A glutamate on a strand of the target offered its negative charge at the edge of a site built mostly from helices and loops. The target was a MerR family DNA-binding transcriptional regulator from Actinomycetes, possibly a single domain of it, and the binder was a nanobody, numbered here sequentially along its chain. All structures and outcomes below were computed, and no affinity was measured.

Target sequence: MTGLLSIGEFATVTHLSVKTLRHYHEAGLLTPERVDPHSGYRYYSADQIPTAQVIRRFRDLDMPVPEVRRLLAADVGDRGALIADHLALLQRRLAATSEAVGTLQRLLEPAPRPLDVVYRHEPAAG

Starting nanobody: DVQLQASGGGSVQAGGSLRLSCVASQNLSDVNEVGWYRQVPGSQRERVALITAFYTYYAGSVEGRFTISRDNAKNSIYLQMNNLKPEDSAVYYCRAQFIESYWGQGTQVTVSS

Backbone model:
């Protein structure tokens, strides 16, 4: 086997933090190739880099760790349903965000009526 | 704990084929990385193949000749070994990588010239 990478080296090449890699191990999402039985120190194989990159992509899409774990372990026929479920969640969030943007846009619209405008003392800018 | 039982080893002549099977005691549907390793006496265990839903790895020495697959419905991991060479002779171990790694007991493959 070409060399094992320390958790720090693996973090660097995958653009993940050491803290994130420890979390992924504890969650069963990405298990080190070897854990030193005395010290507990984690070593990864370079061959695990593509798996880490797939995980990163789904995590960047806001998929929870347990869902990514199930997705990575799924047979081909089951993957589509898991991805579709997450897509539906993101679509609901998009709709809610669009409503929030519209609300904020209405609050910023200048619609003063002459008799409704009241001059007020403004607080100091913070 | 997950228990893994490897089988399918045996003796074949160079150029022959074998199919290794590894059956888990429990459903593997939450285990994302499964693989096959091999070991020759006096050497470190080497990774032969690894499979996830999106990625398959093969050691350079076996690429194009070996095929790993998994079947979650049968709780099984397979290694199809074609065009076997004497240097493929080893004890082959399956591995399931979850929070802890689980190993099979191994199955011997012997390839004669």
């Amino acid at each position: 086997m070409t060399g094992l990478l320390s958790i720090g080296e693996f973090a660097t090449v995958t653009h993940l933090s050491v803290k994130t890699l420890r979390h992924y191990h504890e969650a069963g999402l990405l298990t080190p190739e070897r854990v030193d039985p005395h010290s507990g120190y984690r070593y990864y194989s370079a061959d695990q880099i593509p798996t880490a990159q797939v995980i990163r992509r789904f995590r960047d899409l806001d998929m929870p760790v347990p869902e990514v774990r199930r997705l990575l372990a799924a047979d081909v026929g089951d993957r589509g349903a898991l991805i579709a479920d997450h897509l539906a969640l993101l679509q609901r969030r998009l709709a809610a965000t669009s409503e929030a943007v519209g609300t904020l846009q209405r609050l910023l619209e200048p619609a003063p009526r002459p008799l409704d405008v009241v001059y007020r003392h403004e607080p100091a800018a913070g | 704990d997950v228990q893994l039982q490897a089988s399918g080893g045996g003796s074949v002549q160079a150029g022959g084929s074998l199919r290794l099977s590894c059956v888990a005691s429990q459903n593997l549907s939450d285990v994302n990385e499964v693989g096959w390793y091999r070991q020759v006496p006096g050497s470190q265990r080497e990774r032969v193949a690894l499979i996830t839903a999106f990625y398959t790895y093969y050691a350079g020495s076996v690429e194009g000749r070996f095929t790993i697959s998994r079947d979650n419905a049968k709780n099984s991991i397979y290694l199809q070994m074609n065009n076997l060479k004497p240097e493929d002779s080893a004890v082959y171990y399956c591995r399931a990588q979850f929070i802890e790694s689980y190993w099979g007991q191994g199955t011997q493959v012997t390839v004669s010239s």

That glutamate was target Glu33, which in the starting model formed salt bridges with binder Arg47 and Arg95. Nearby, the target presented another acid, Asp47, and a loop running from Gly28 to Pro32. A largely nonpolar patch around target Val54, Phe58, Leu71 and Leu72 held binder Phe54. Each step was made on the best design so far and compared with it.

Step 1 combined Tyr57Pro in CDR2 with Arg95Pro in CDR3 and was predicted to destabilize the complex. Binder Tyr57 had rested against target Asp47, while Arg95 had engaged both the charge and the backbone of target Glu33. The variant could not be placed reliably. Proline lacks a charge and a backbone NH, so either change could have been responsible. The starting design was retained.

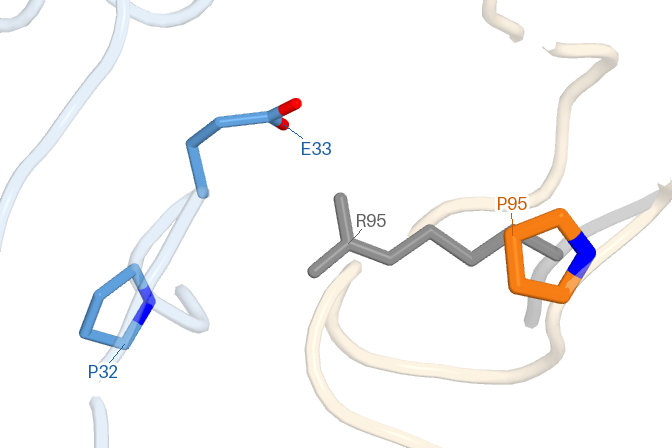
Arg95Pro near target Pro32 and Glu33, laid onto the earlier pose, with the old side chain gray, the new one orange and target residues blue. The close-ups each come from a single predicted structure, whose polar contacts are dashed; the text goes by what most predictions agree on, which may be fewer bonds.

In step 2, Tyr55Phe and Tyr57Arg, both in CDR2, were together predicted to stabilize the complex. Binder Tyr55 had touched target Pro50, and the phenylalanine lay against Thr51 as well. Arg57 turned a simple contact with target Asp47 into a salt bridge, and binder Gln97 settled against target Thr31. A less polar ring on a helix surface and a positive charge beside an acid both made chemical sense, although their contributions could not be separated. Both changes were carried forward.

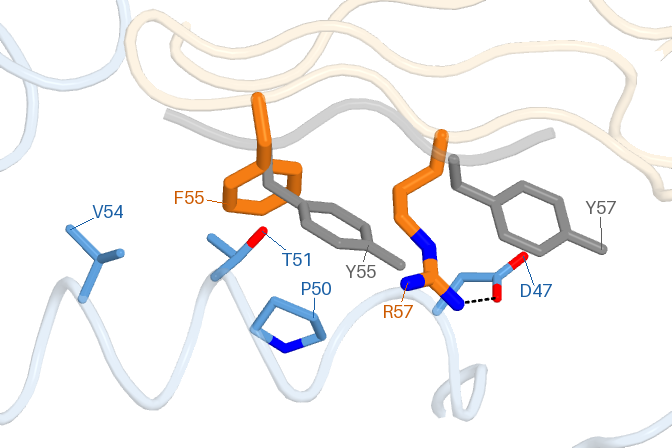
Tyr55Phe and Tyr57Arg with target Asp47, Pro50, Thr51 and Val54.

Step 3 tried Phe98Leu in CDR3, and the prediction was a less stable complex. Binder Phe98 had lain against target Gly28 and Arg69, its backbone hydrogen bonded to Thr31. With leucine, the binding mode became uncertain. Glycine leaves room for a flat ring to approach the backbone, and a smaller, branched side chain probably covered that surface less well. Phenylalanine stayed.

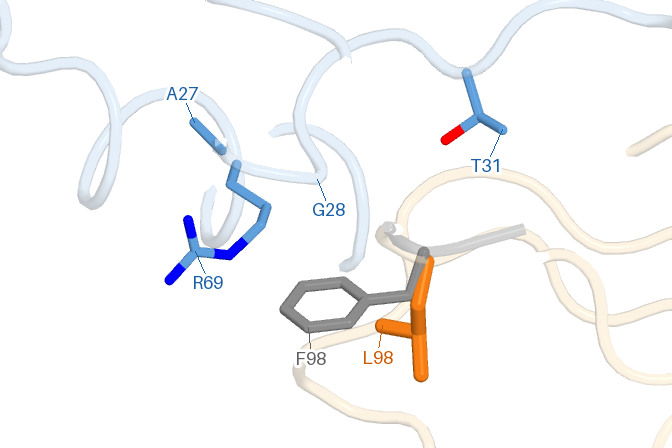
Phe98Leu beside target Ala27, Gly28, Thr31 and Arg69.

The CDR1 changes of step 4, Val31Phe and Asn32Arg, were predicted to destabilize the complex greatly. Binder Val31 had only grazed target Ala73, but Asn32 had hydrogen bonded to the backbone of target Leu29 while nestling against Leu72 and Ala73. No dependable arrangement emerged. Both replacements were larger, so crowding was plausible, though it could not be pinned on either one. Neither was kept.

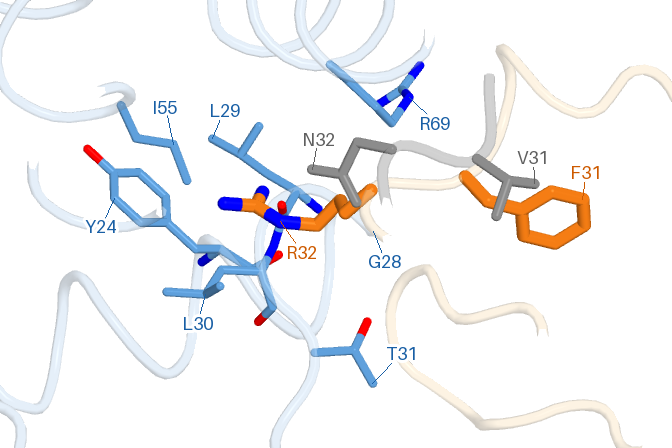
Val31Phe and Asn32Arg on the earlier pose, with target residues including Leu29, Thr31 and Arg69.

Step 5 paired Phe55Trp with Phe98Tyr, which was expected to destabilize the complex. Binder Phe55 had covered target Pro50 and Thr51, and Phe98 had covered Gly28 and Arg69. Both positions remained aromatic, yet the model lost confidence in the docking. The bulkier indole or the added hydroxyl may have fitted poorly, and the pair was dropped.

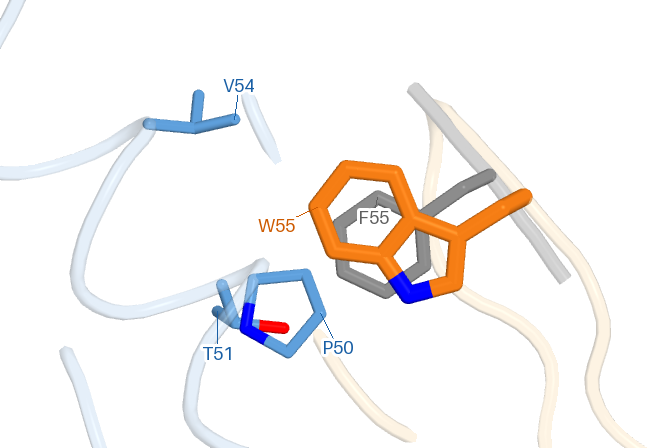
Phe55Trp next to target Pro50, Thr51 and Val54.

For step 6, Phe55Trp with Arg95Leu, the computed result was a strong destabilization. The variant had no trustworthy placement. Besides enlarging the ring over target Pro50 and Thr51, it removed a charged partner of target Glu33, and leucine could supply neither the salt bridge nor the side-chain hydrogen bond. Because tryptophan again came with another change, its own effect remained unknown. The step 2 design still stood.

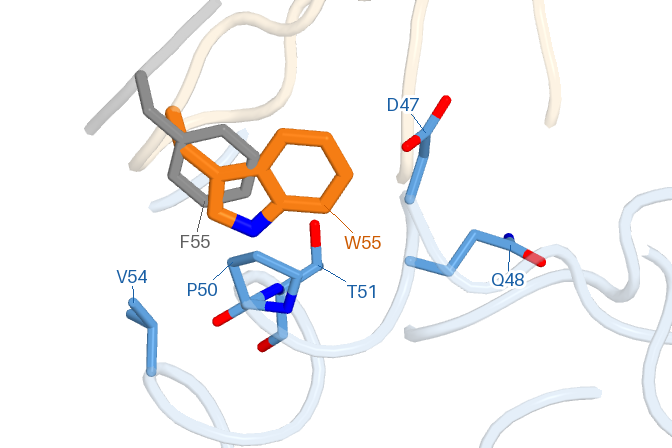
Phe55Trp on the earlier pose, near target Asp47, Gln48, Pro50, Thr51 and Val54.

Phe98Pro, in step 7, was predicted to destabilize the complex severely. The nanobody's position became unclear. Proline removed the ring that had met target Gly28 and Arg69, and it constrained a backbone that had hydrogen bonded to Thr31. Losing the ring could explain both this result and the leucine one, with the backbone constraint perhaps adding to the cost here. The change was discarded.

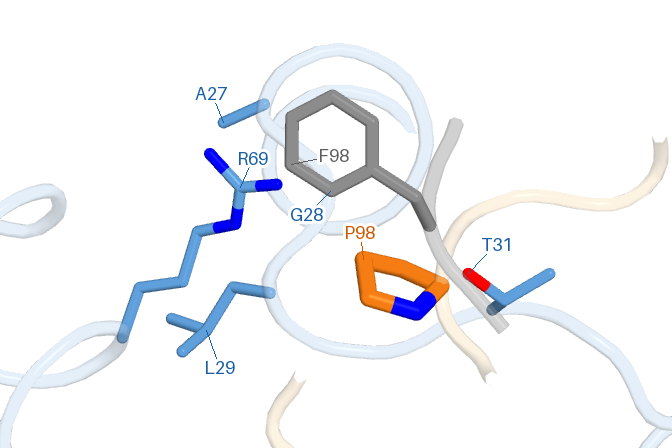
Phe98Pro with target Ala27, Gly28, Leu29, Thr31 and Arg69.

Step 8 made Arg95Phe alone, and a much less stable complex was predicted. No convincing docking was found. Phenylalanine kept considerable bulk but could not pair with the carboxylate or backbone of target Glu33. With no second change to confuse matters, this suggested that the position needed arginine's charge or hydrogen bonding, and arginine was retained.

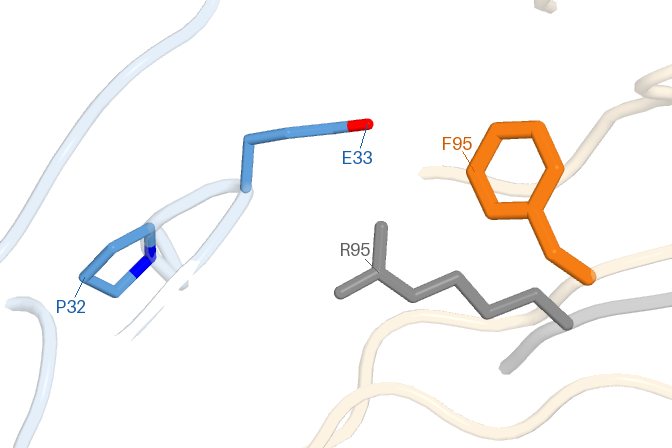
Arg95Phe facing target Pro32 and Glu33.

In step 9, Ala53Gly in CDR2 was predicted to stabilize the complex greatly. Binder Ala53 had pressed against target Leu72, with its backbone hydrogen bonded to Leu72 and Arg79. Glycine merely brushed those residues and Thr51, but contacts shifted around it. The backbone of binder Thr52 gained a hydrogen bond to target Thr51, binder Glu33 exchanged its bond to Thr51 for one to the backbone of target Thr31, and binder Arg47 came to rest against target Asp47. Meanwhile, binder Arg57 lost its salt bridge, and Tyr37 no longer leaned on target Glu33.

The local contacts alone did not explain so large a gain. Removing a methyl group and freeing the backbone may have let the nanobody seat itself better. This became the best design so far.

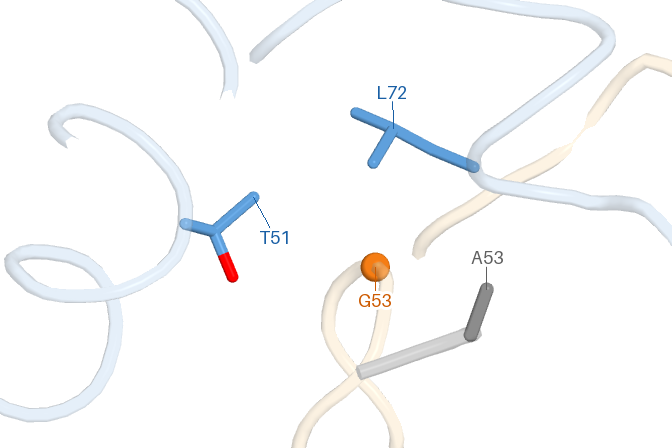
Ala53Gly near target Thr51 and Leu72, with the old binder laid onto the new pose.

Step 10 introduced Ser29Met in CDR1, with a large predicted loss of stability. Binder Ser29 had made only glancing contact with target Arg70 and Ala73, so its contacts gave little reason for the uncertain docking that followed. Methionine may have been too long for the space, or it may have altered the loop's shape. Serine stayed.

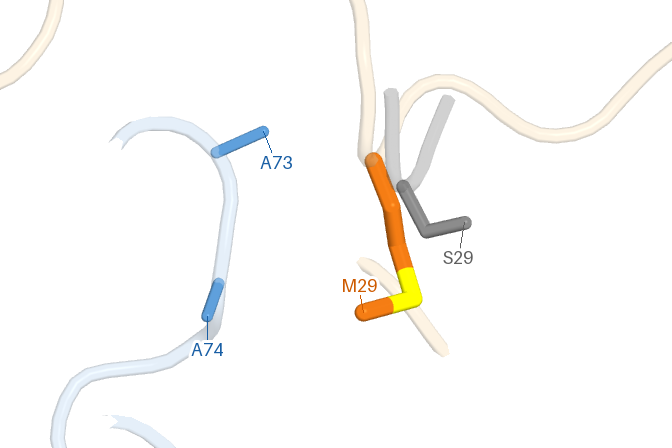
Ser29Met on the earlier pose, beside target Ala73 and Ala74.

Asn32Glu, the change in step 11, was also predicted to destabilize the complex sharply. The variant could not be positioned with confidence. Binder Asn32 had fitted against target Leu72 and Ala73 and bonded to the backbone of Leu29. Glutamate, like the arginine tried earlier, was longer and charged, so this spot seemed to suit a compact, neutral amide. Asparagine was kept.

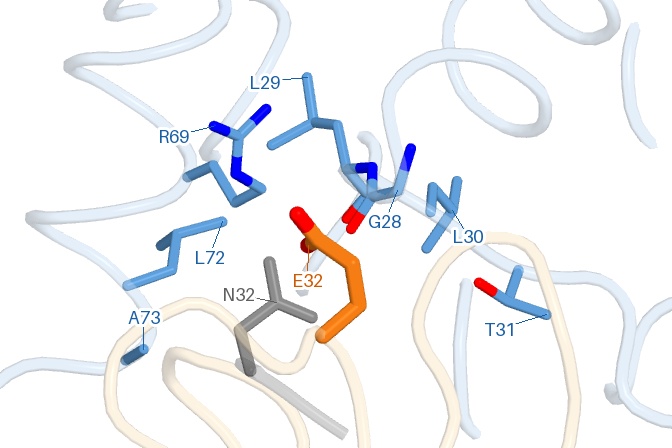
Asn32Glu on the earlier pose, among target Gly28 to Thr31, Arg69, Leu72 and Ala73.

Step 12, Ile99Arg in CDR3, left predicted stability essentially unchanged. Like isoleucine, the arginine touched target Glu26 and used its backbone to bond to His25, and it added a hydrogen bond to the Glu26 backbone. Elsewhere, binder Arg57 regained its salt bridge with target Asp47, while binder Asn72 lost a hydrogen bond to target Asp75. These exchanges brought no net benefit, and the change was not adopted.

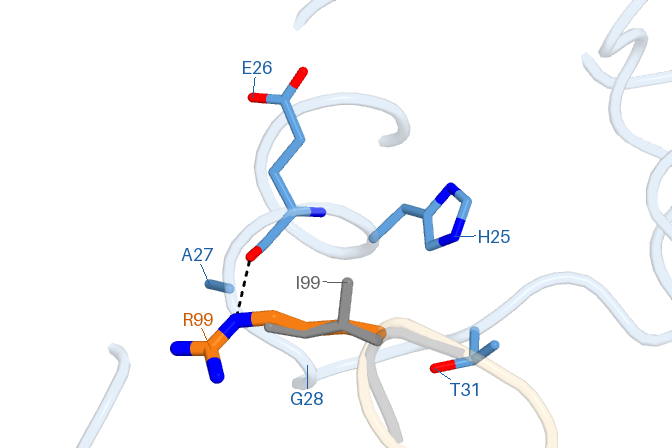
Ile99Arg with target His25, Glu26, Ala27, Gly28 and Thr31.

Step 13 made Glu33Gln in the binder's CDR1 and was predicted to stabilize the complex. Glutamine preserved the hydrogen bonds to target Gln48 and the backbone of Thr31, and it also fitted more closely against Thr31. The glutamate had formed no salt bridge with the target, so a neutral amide of similar size probably did the same job without the cost of burying a charge. This change was carried forward.

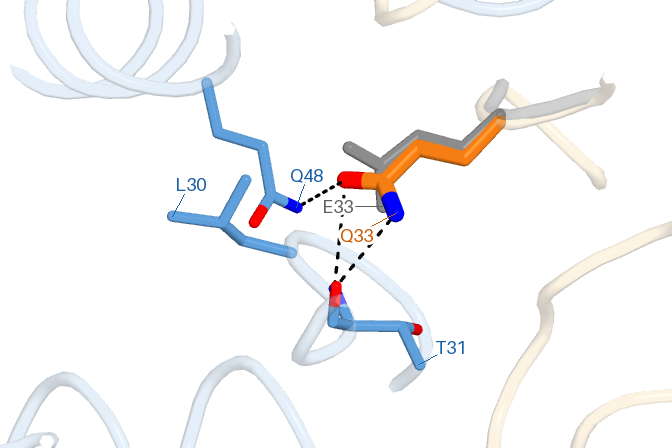
Binder Glu33Gln beside target Leu30, Thr31 and Gln48.

Ile99Arg returned in step 14, now alongside Gln33, and was predicted neither to stabilize nor to destabilize the complex appreciably. The contacts with target His25 and Glu26 persisted, and arginine again added a bond to the Glu26 backbone. Since the His25 bond came from the binder's main chain, the side chain's identity may have mattered little. Isoleucine remained.

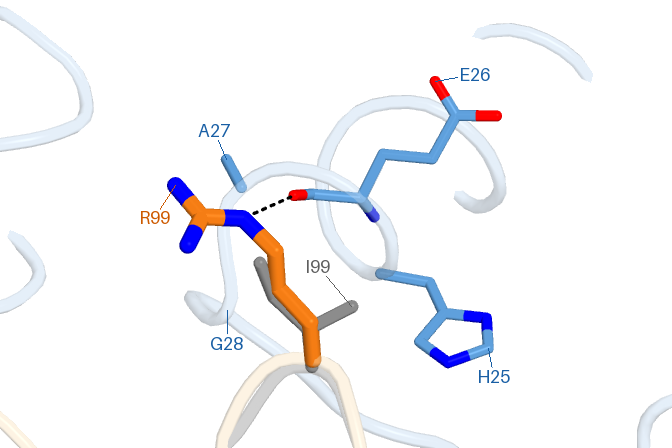
Ile99Arg near target His25, Glu26, Ala27 and Gly28.

In step 15, Arg95Glu was predicted to destabilize the complex heavily. The salt bridge and backbone hydrogen bond to target Glu33 disappeared, and the new glutamate found no lasting partner on the target. Binder Gln97 also lost its bond to the backbone of target Pro32. Reversing the charge had presumably replaced attraction with repulsion, and the change was rejected.

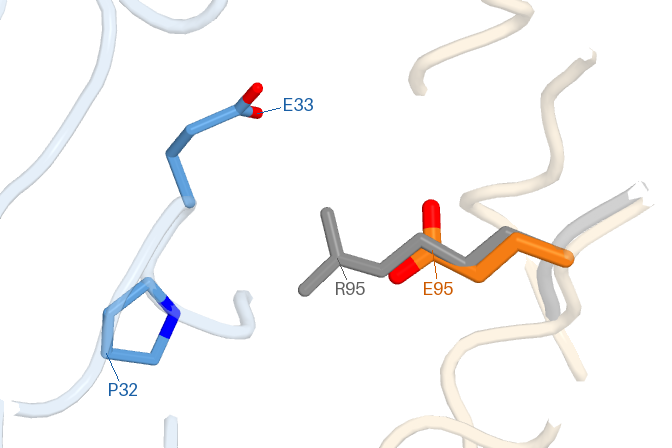
Arg95Glu opposite target Pro32 and Glu33.

Step 16 tested Arg95Gln, for which the prediction was destabilization, though less than with glutamate. Glutamine likewise made no persistent target contact, and the bond from binder Gln97 to target Pro32 was again lost. A shorter, neutral side chain avoided repulsion but apparently could not replace arginine's reach and charge. Arginine stayed.

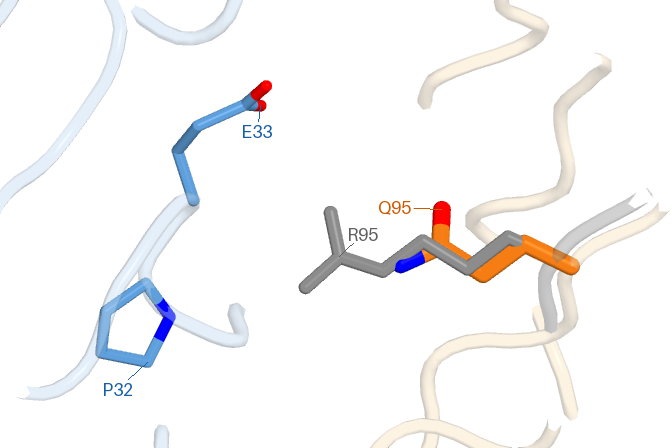
Arg95Gln with target Pro32 and Glu33.

The best design overall came from step 13 and carried Glu33Gln, Ala53Gly, Tyr55Phe and Tyr57Arg. Its complex was predicted to be far more stable than the starting one, with a confidently modelled interface.

Final nanobody: DVQLQASGGGSVQAGGSLRLSCVASQNLSDVNQVGWYRQVPGSQRERVALITGFFTRYAGSVEGRFTISRDNAKNSIYLQMNNLKPEDSAVYYCRAQFIESYWGQGTQVTVSS

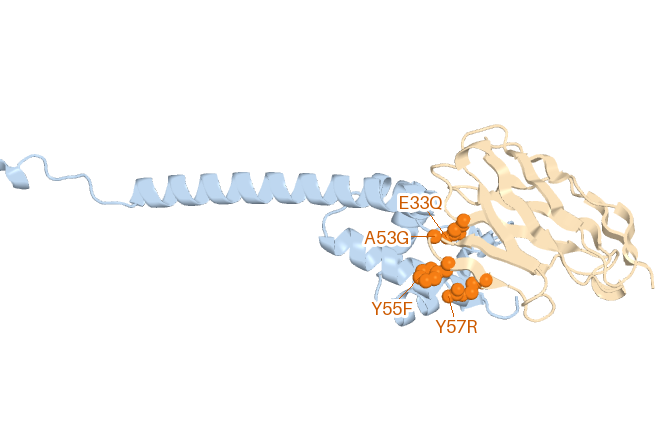
The final complex, with the target pale blue, the binder pale orange and side chains that differ from the start as orange spheres.

For this target, the predictions favored arginine at binder position 95 to meet target Glu33, phenylalanine at 98 against target Gly28 and Arg69, and neutral amides at 32 and 33 to bond with the backbone of the target loop. In CDR2 they favored glycine at 53 and, as a pair, phenylalanine at 55 and arginine at 57, although the Arg57 salt bridge was absent from the final model. Binder Phe54 on the nonpolar patch, Arg47 between target Glu33 and Asp47, and Asp30 paired with target Arg69 also carried that interface but were never varied. Position 99 accepted either isoleucine or arginine.

The predictions argued against removing the positive charge at binder position 95, giving up the ring at 98, or putting a long side chain at 29 or a longer, charged one at 32. Tryptophan at 55, tyrosine at 98, phenylalanine at 31 and proline at 57 appeared only in unfavorable pairs, so they called for caution without being individually ruled out.